# Nanobody replacements against Eikenella cell division protein ZapA

Target, ZapA: MDSIDIFIDSYLDISFRAMTREGITDDDCDNLINSLSVVKGEYQDKDCIPKKLVNVFIDMLLYLWHCLEQQENIYNNIEQANKLKYLVNQLQYIASSMTAS

Starting nanobody, numbered sequentially along the chain: QVQLVESGGGLVQTGDSLRLSCAASGRTDGTKHMGWFRQAPGKERELVAAILISSGKLYYADFAKGRFTISRDNAKNMLYLRMSSLKPEDTAVYYCAALRFSSSSDYIGWEPYWGQGTQVTVSS

A model of the two together, with the target as the first chain:
Amino acid sequence: MDSIDIFIDSYLDISFRAMTREGITDDDCDNLINSLSVVKGEYQDKDCIPKKLVNVFIDMLLYLWHCLEQQENIYNNIEQANKLKYLVNQLQYIASSMTAS
Amino acid sequence: QVQLVESGGGLVQTGDSLRLSCAASGRTDGTKHMGWFRQAPGKERELVAAILISSGKLYYADFAKGRFTISRDNAKNMLYLRMSSLKPEDTAVYYCAALRFSSSSDYIGWEPYWGQGTQVTVSS
């Protein structure tokens, strides 16, 4: 399982839980952030990134922000909303740094 | 198309255990989770439990934690739900679901494909 597959699995897992009333944990966040950081380390010196990673990047931040709004506005769980906000900010930073030339 | 066939439902008493089975066949391209949902009369369908196919990572709704166990047999393409300590409130049609992550112009999220369901009735 390559580093991108590890990242995608972590994203699928956390993205399912992010929409539930139970929400996500700090370990969920750390795992996803760290897995993307590994991918960044492998690709920072390359001129391209694989389509499967680009496909995730297209909707990942939008989807997680939607989950944040649901936690805050529907479930009234400010702690979960703040956790998702932190996650989105970290992922945005890493993804932006990987794709900037 | 994926085909999902549930079995194992029936009439049981409070405190009993029951195991539901779901046979999956056909095309499963794009399916990332498999799960169980339930629907009581007059209520909306609700998630019970799910499993991420690639890693085996599990999710349970709060009402299911400690009482229900989801599992999957990859070789047989079978999904199971073992339910214990059943209560009358668990009375519902239970649906197997194949879940894919969808992105469209008006929806981004998890989209289920349903089986026909199996009735579970728990008497007091």

All structures and binding outcomes here are computed predictions, not experimental measurements.

## Round 1: K32I

The starting design is the first reference. Its K32, in CDR1, rests against target L12 and is replaced by isoleucine. By the model, the variant is much less likely to bind. It has no reliable placement on the target, so contacts cannot explain the loss, though a branched side chain may fit poorly where flexible lysine lay.

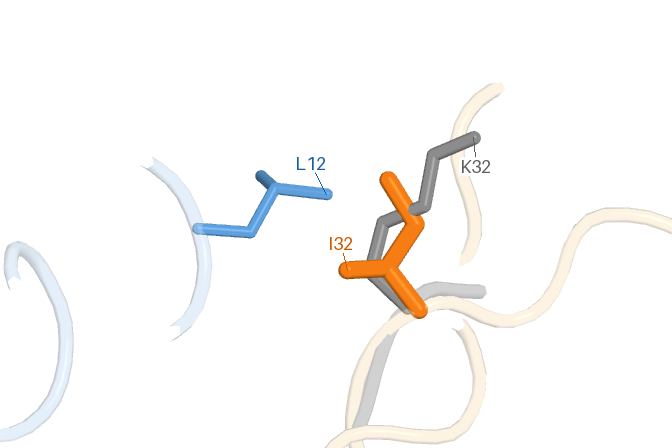
K32I beside target L12, overlaid on the earlier pose, with the old side chain gray, the new one orange and target residues blue. Dashes in these pictures mark polar contacts in a single prediction; some don't hold up in repeat predictions, and the text doesn't count them.

## Round 2: S54Q and F101I

Binder S54, in CDR2, hydrogen-bonds to target D9, while F101, in CDR3, leans on target Y63. Replacing both makes binding much less likely in the model. The pose is uncertain, and neither the longer polar side chain nor the missing aromatic ring can be blamed separately.

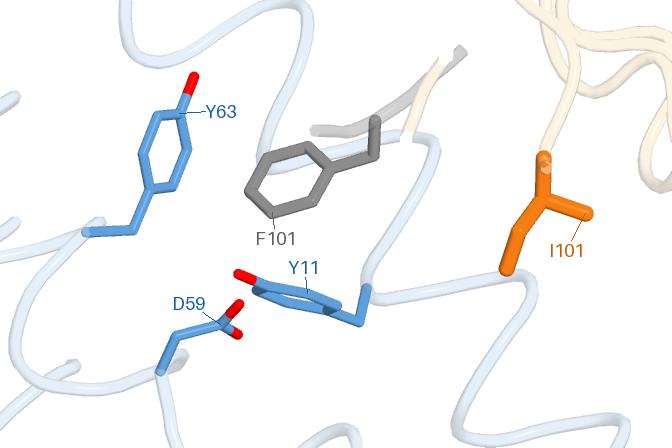
F101I overlaid on the earlier pose, with target Y11, D59 and Y63.

## Round 3: I108L

In CDR3, binder I108 sits against target D59, L62 and Y63. With leucine here, the model finds the nanobody less likely to bind, and no dependable pose emerges. The two side chains are similar in size and hydrophobicity, which suggests that shape matters.

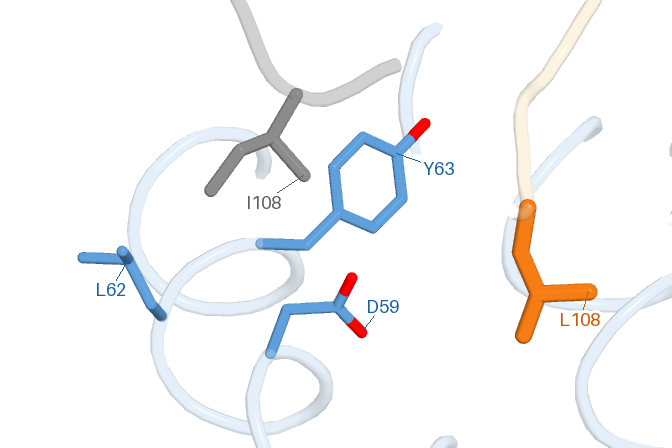
I108L overlaid on the earlier pose, with target D59, L62 and Y63.

## Round 4: H33F

Binder H33, in CDR1, touches target F16. The phenylalanine variant is more likely to bind, by the model, and becomes the reference. F33 keeps F16 and also reaches target L12, although the binder's L52 loses target D13 and its W110 loses F16. A nonpolar ring probably suits this hydrophobic patch better than histidine does.

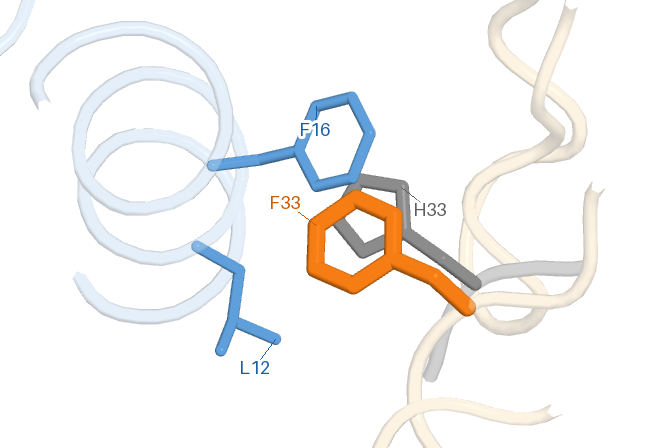
H33F with target L12 and F16.

## Round 5: W110F

Binder W110, in CDR3, now lies against target L12, S15 and M19, and hydrogen-bonds to S15, including its backbone. Phenylalanine leaves the design far less likely to bind, according to the model, which cannot place it with confidence. In this setting, the smaller ring may leave space unfilled, and it has no hydrogen-bond donor.

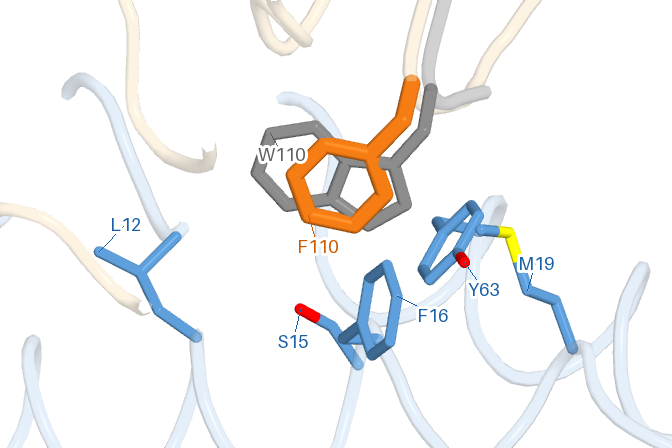
W110F with target L12, S15, F16, M19 and Y63.

## Round 6: A50R

The small A50, in the binder's CDR2, contacts target F16. Arginine makes the nanobody less likely to bind in the model. R50 forms a salt bridge with target D13, while binder L52 gains D9 and W110 regains F16. However, position 50 no longer touches F16, and binder Y59 loses both F16 and D13, including a hydrogen bond to the latter. The salt bridge apparently does not pay for disturbing its neighbor.

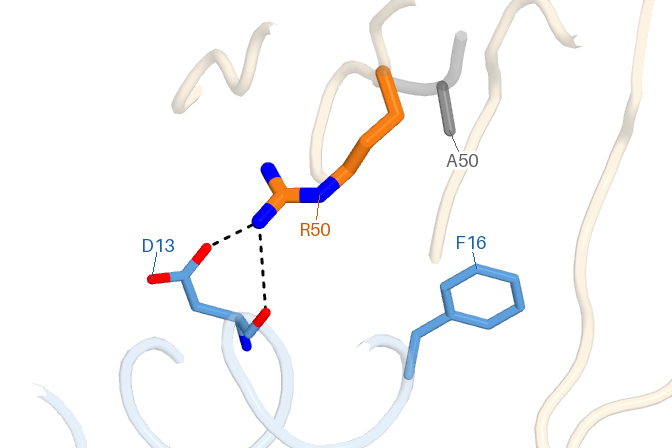
A50R with target D13 and F16.

## Round 7: Y59T and F101L

Binder Y59, in CDR2, hydrogen-bonds to target D13 and lies along D13, F16 and R17. Binder F101 meets target D59 and Y63. The model rates the double replacement much less likely to bind and gives no trustworthy pose. Losing aromatic surface is a plausible cause, but the individual effects are unknown.

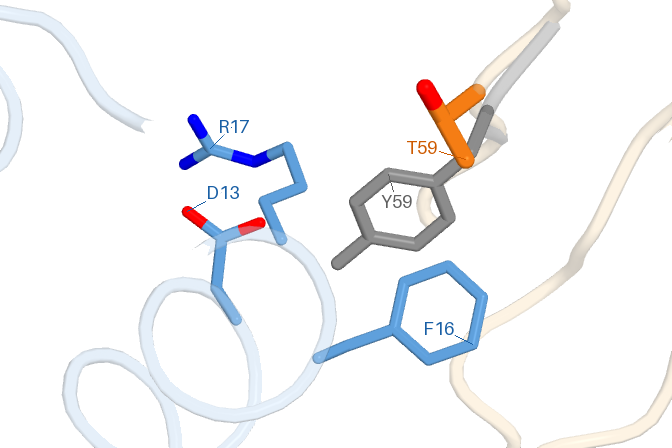
Y59T overlaid on the earlier pose, with target D13, F16 and R17.

## Round 8: I108A

Binder I108, still against target D59, L62 and Y63, is shortened to alanine. Binding becomes far less likely by the model, and the placement is again uncertain. Together with the leucine result, this suggests that the site needs both the bulk and the shape of isoleucine.

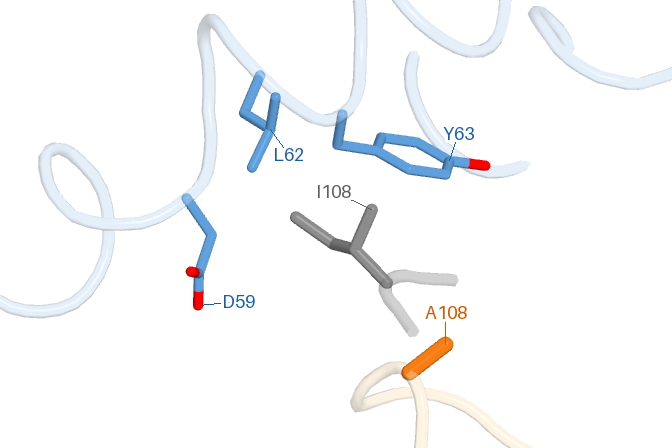
I108A overlaid on the earlier pose, with target D59, L62 and Y63.

## Round 9: F33P

Binder F33 spans target L12 and F16. A proline in its place is modelled as much less likely to bind, with no settled pose. Proline removes the aromatic surface and restricts the backbone, and either could account for the loss.

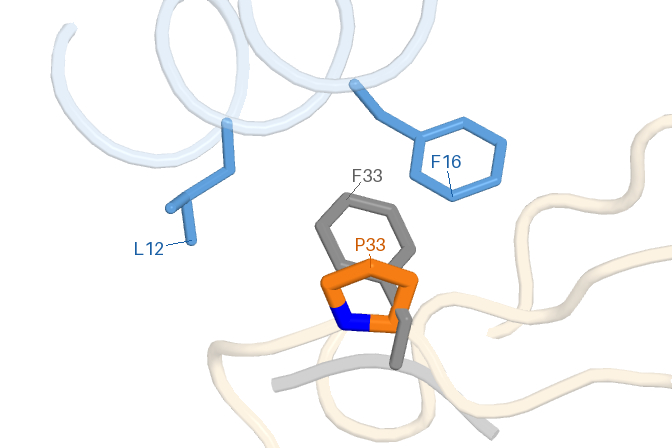
F33P overlaid on the earlier pose, with target L12 and F16.

## Round 10: L52M

Binder L52, in CDR2, touches only target L12. With methionine, the design is much more likely to bind, by the model, and takes over as the reference. M52 keeps L12 and extends to target D13. Its long, unbranched side chain can probably follow the helix surface more closely.

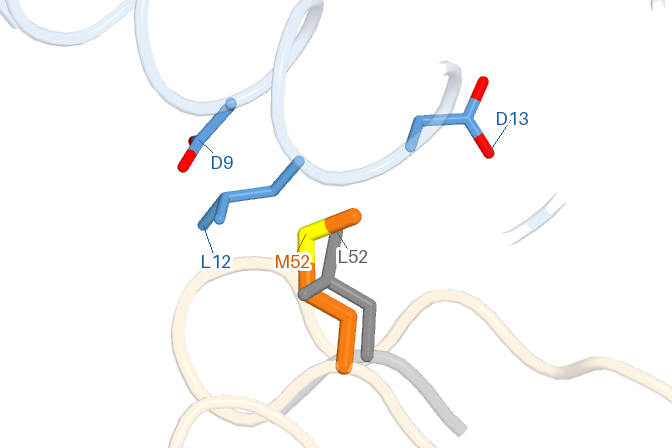
L52M with target D9, L12 and D13.

## Round 11: F101W and W110F

Binder F101 contacts target D59 and Y63, while W110 covers target L12, S15 and M19 and hydrogen-bonds to S15. Exchanging the rings gives a design that the model finds more likely to bind, and it becomes the reference.

W101 keeps the old contacts, adds target Y11 and S15, and hydrogen-bonds to D59. F110 gives up the S15 hydrogen bond but adds target F16. Elsewhere, binder L47 gains target T20, L99 gains M19 and I108 gains D59, while K57 draws back from D13, Y59 from R17 and I108 from H66.

W110F alone fared badly in round 5, so the larger ring at 101 may compensate for the smaller one at 110. M52 has also arrived since then, and neither replacement can take the credit alone.

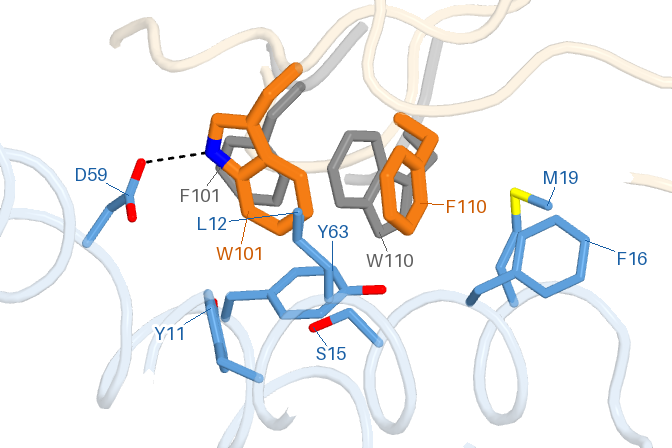
F101W and W110F with target Y11, L12, S15, F16, M19, D59 and Y63.

## Round 12: M52L

In the current reference, binder M52 stretches across target D9, L12 and D13. Restoring leucine makes the design less likely to bind, by the model. L52 reaches only L12, and binder L99 loses target M19. This supports the idea that methionine's reach is useful.

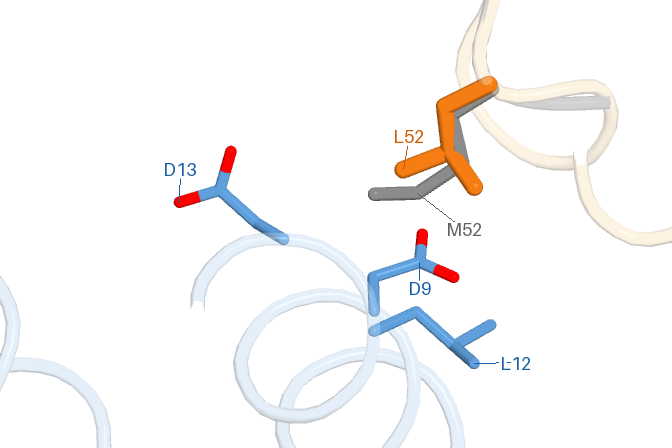
M52L with target D9, L12 and D13.

## Round 13: M52E and F110W

Binder M52 contacts target D9, L12 and D13, and F110 contacts target L12, S15, F16 and M19. With both replaced, the model considers binding far less likely.

E52 only grazes L12. W110 keeps the ring contacts and restores hydrogen bonding to S15, but binder S54 loses its bond to target D9 and I108 loses target Y63. Glutamate may be repelled by the acidic D9 and D13, although the tryptophan's share of the loss is not isolated.

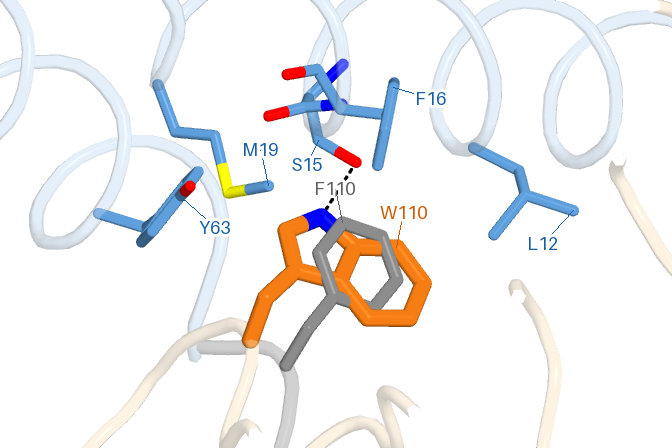
F110W with target L12, S15, F16, M19 and Y63.

## Round 14: M52I and W101F

Binder M52 lies over target D9, L12 and D13. Binder W101 meets target Y11, S15, D59 and Y63 and hydrogen-bonds to D59. This pair of replacements is much less likely to bind, by the model.

I52 loses D9, and F101 loses Y11, S15 and the hydrogen bond. Both side chains cover less of the target, which may explain the drop without showing how it divides between them.

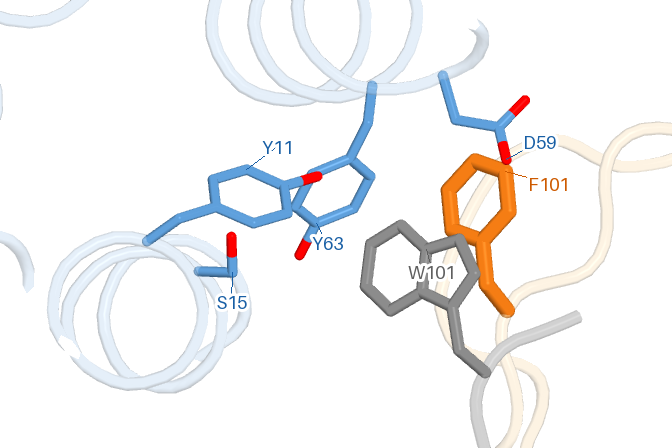
W101F with target Y11, S15, D59 and Y63.

## Round 15: M52I

Isoleucine now replaces only binder M52, the partner of target D9, L12 and D13. The model finds this variant far less likely to bind. I52 touches just L12, binder S54 loses its hydrogen bond to D9, and W101 slips off target S15. M52I is therefore enough for a large loss without W101F, perhaps because a short, branched side chain seats CDR2 poorly.

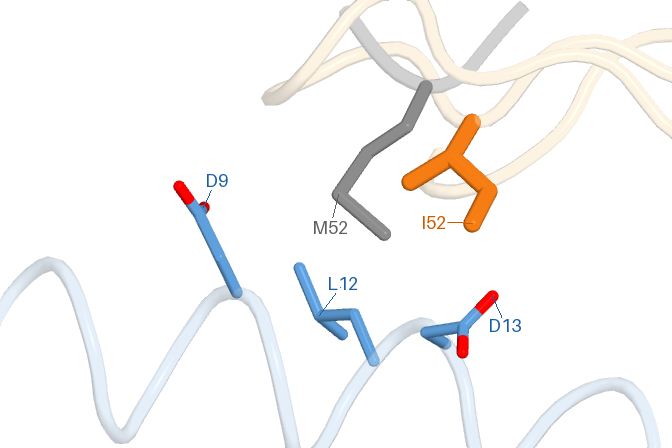
M52I with target D9, L12 and D13.

## Round 16: F110D

Binder F110 rests on target L12, S15, F16 and M19. Aspartate makes binding much less likely in the model. D110 holds no consistent contact, and binder W101 shifts toward target L12, losing S15, Y63 and its hydrogen bond to D59. A small, charged side chain seems unable to fill this largely hydrophobic site.

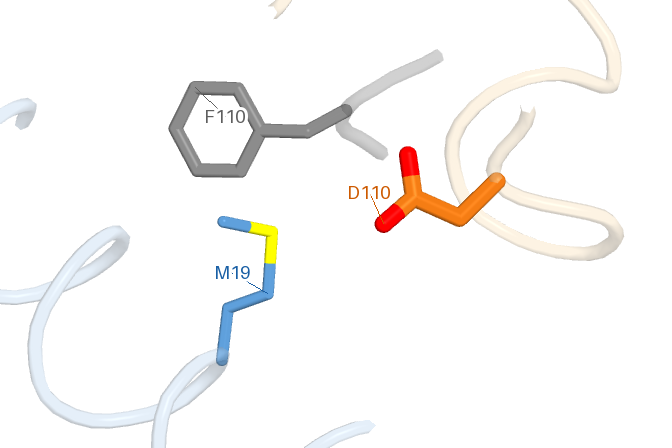
F110D with target M19, the old binder overlaid on the new pose.

## Round 17: G109Q

Binder G109, in CDR3, only brushes target Y63. By the model, the glutamine variant is less likely to bind. Q109 contacts target Y11 and Y63 and hydrogen-bonds to Y11, but binder W101 loses target S15, Y63 and its bond to D59. The added side chain appears to displace a more valuable neighbor.

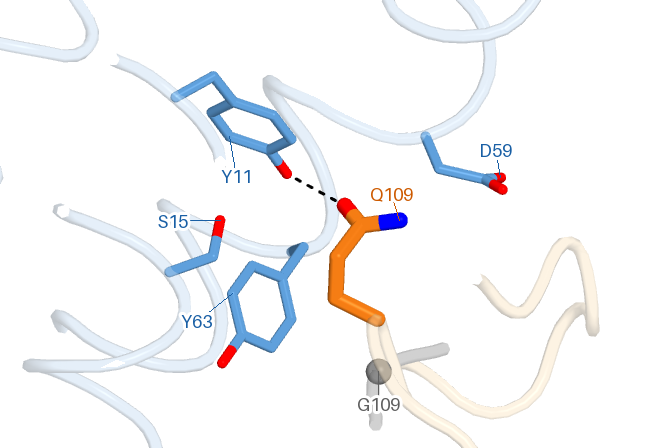
G109Q with target Y11, S15, D59 and Y63.

## The final design

The best design is the round 11 reference, carrying H33F, L52M, F101W and W110F. By the model, it is much more likely to bind than the start, and its interface is confidently predicted.

Final sequence: QVQLVESGGGLVQTGDSLRLSCAASGRTDGTKFMGWFRQAPGKERELVAAIMISSGKLYYADFAKGRFTISRDNAKNMLYLRMSSLKPEDTAVYYCAALRWSSSSDYIGFEPYWGQGTQVTVSS

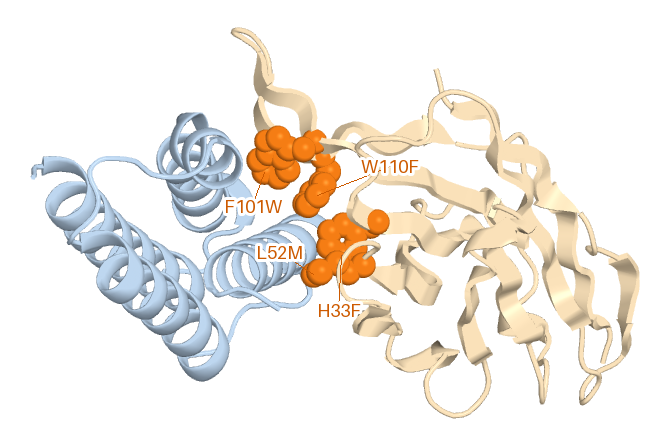
The whole final complex, with the target pale blue, the binder pale orange and side chains that differ from the start as orange spheres.

## What ZapA wants from a binder

The predictions favor hydrophobic cover over the target's helical L12, F16 and M19. Binder F33 and F110 supply aromatic rings, supported by L47, L99 and a small A50, while K32 is better kept than changed to isoleucine. Along target D9 and D13, they favor long, flexible, uncharged M52, with S54 and Y59 making hydrogen bonds and K57 a salt bridge.

At target Y11, D59, L62 and Y63, the favored arrangement combines a large hydrogen-bonding ring at binder 101, isoleucine at 108 and glycine at 109, with S103 also bonding to D59. W101 and F110 are best treated as a pair.

The predictions argue against proline at binder 33, branched side chains at 52, leucine or alanine at 108, and acidic residues at 110 and probably 52. They also disfavor long polar side chains at 50 and 109, whose new bonds come at the expense of neighboring aromatic contacts.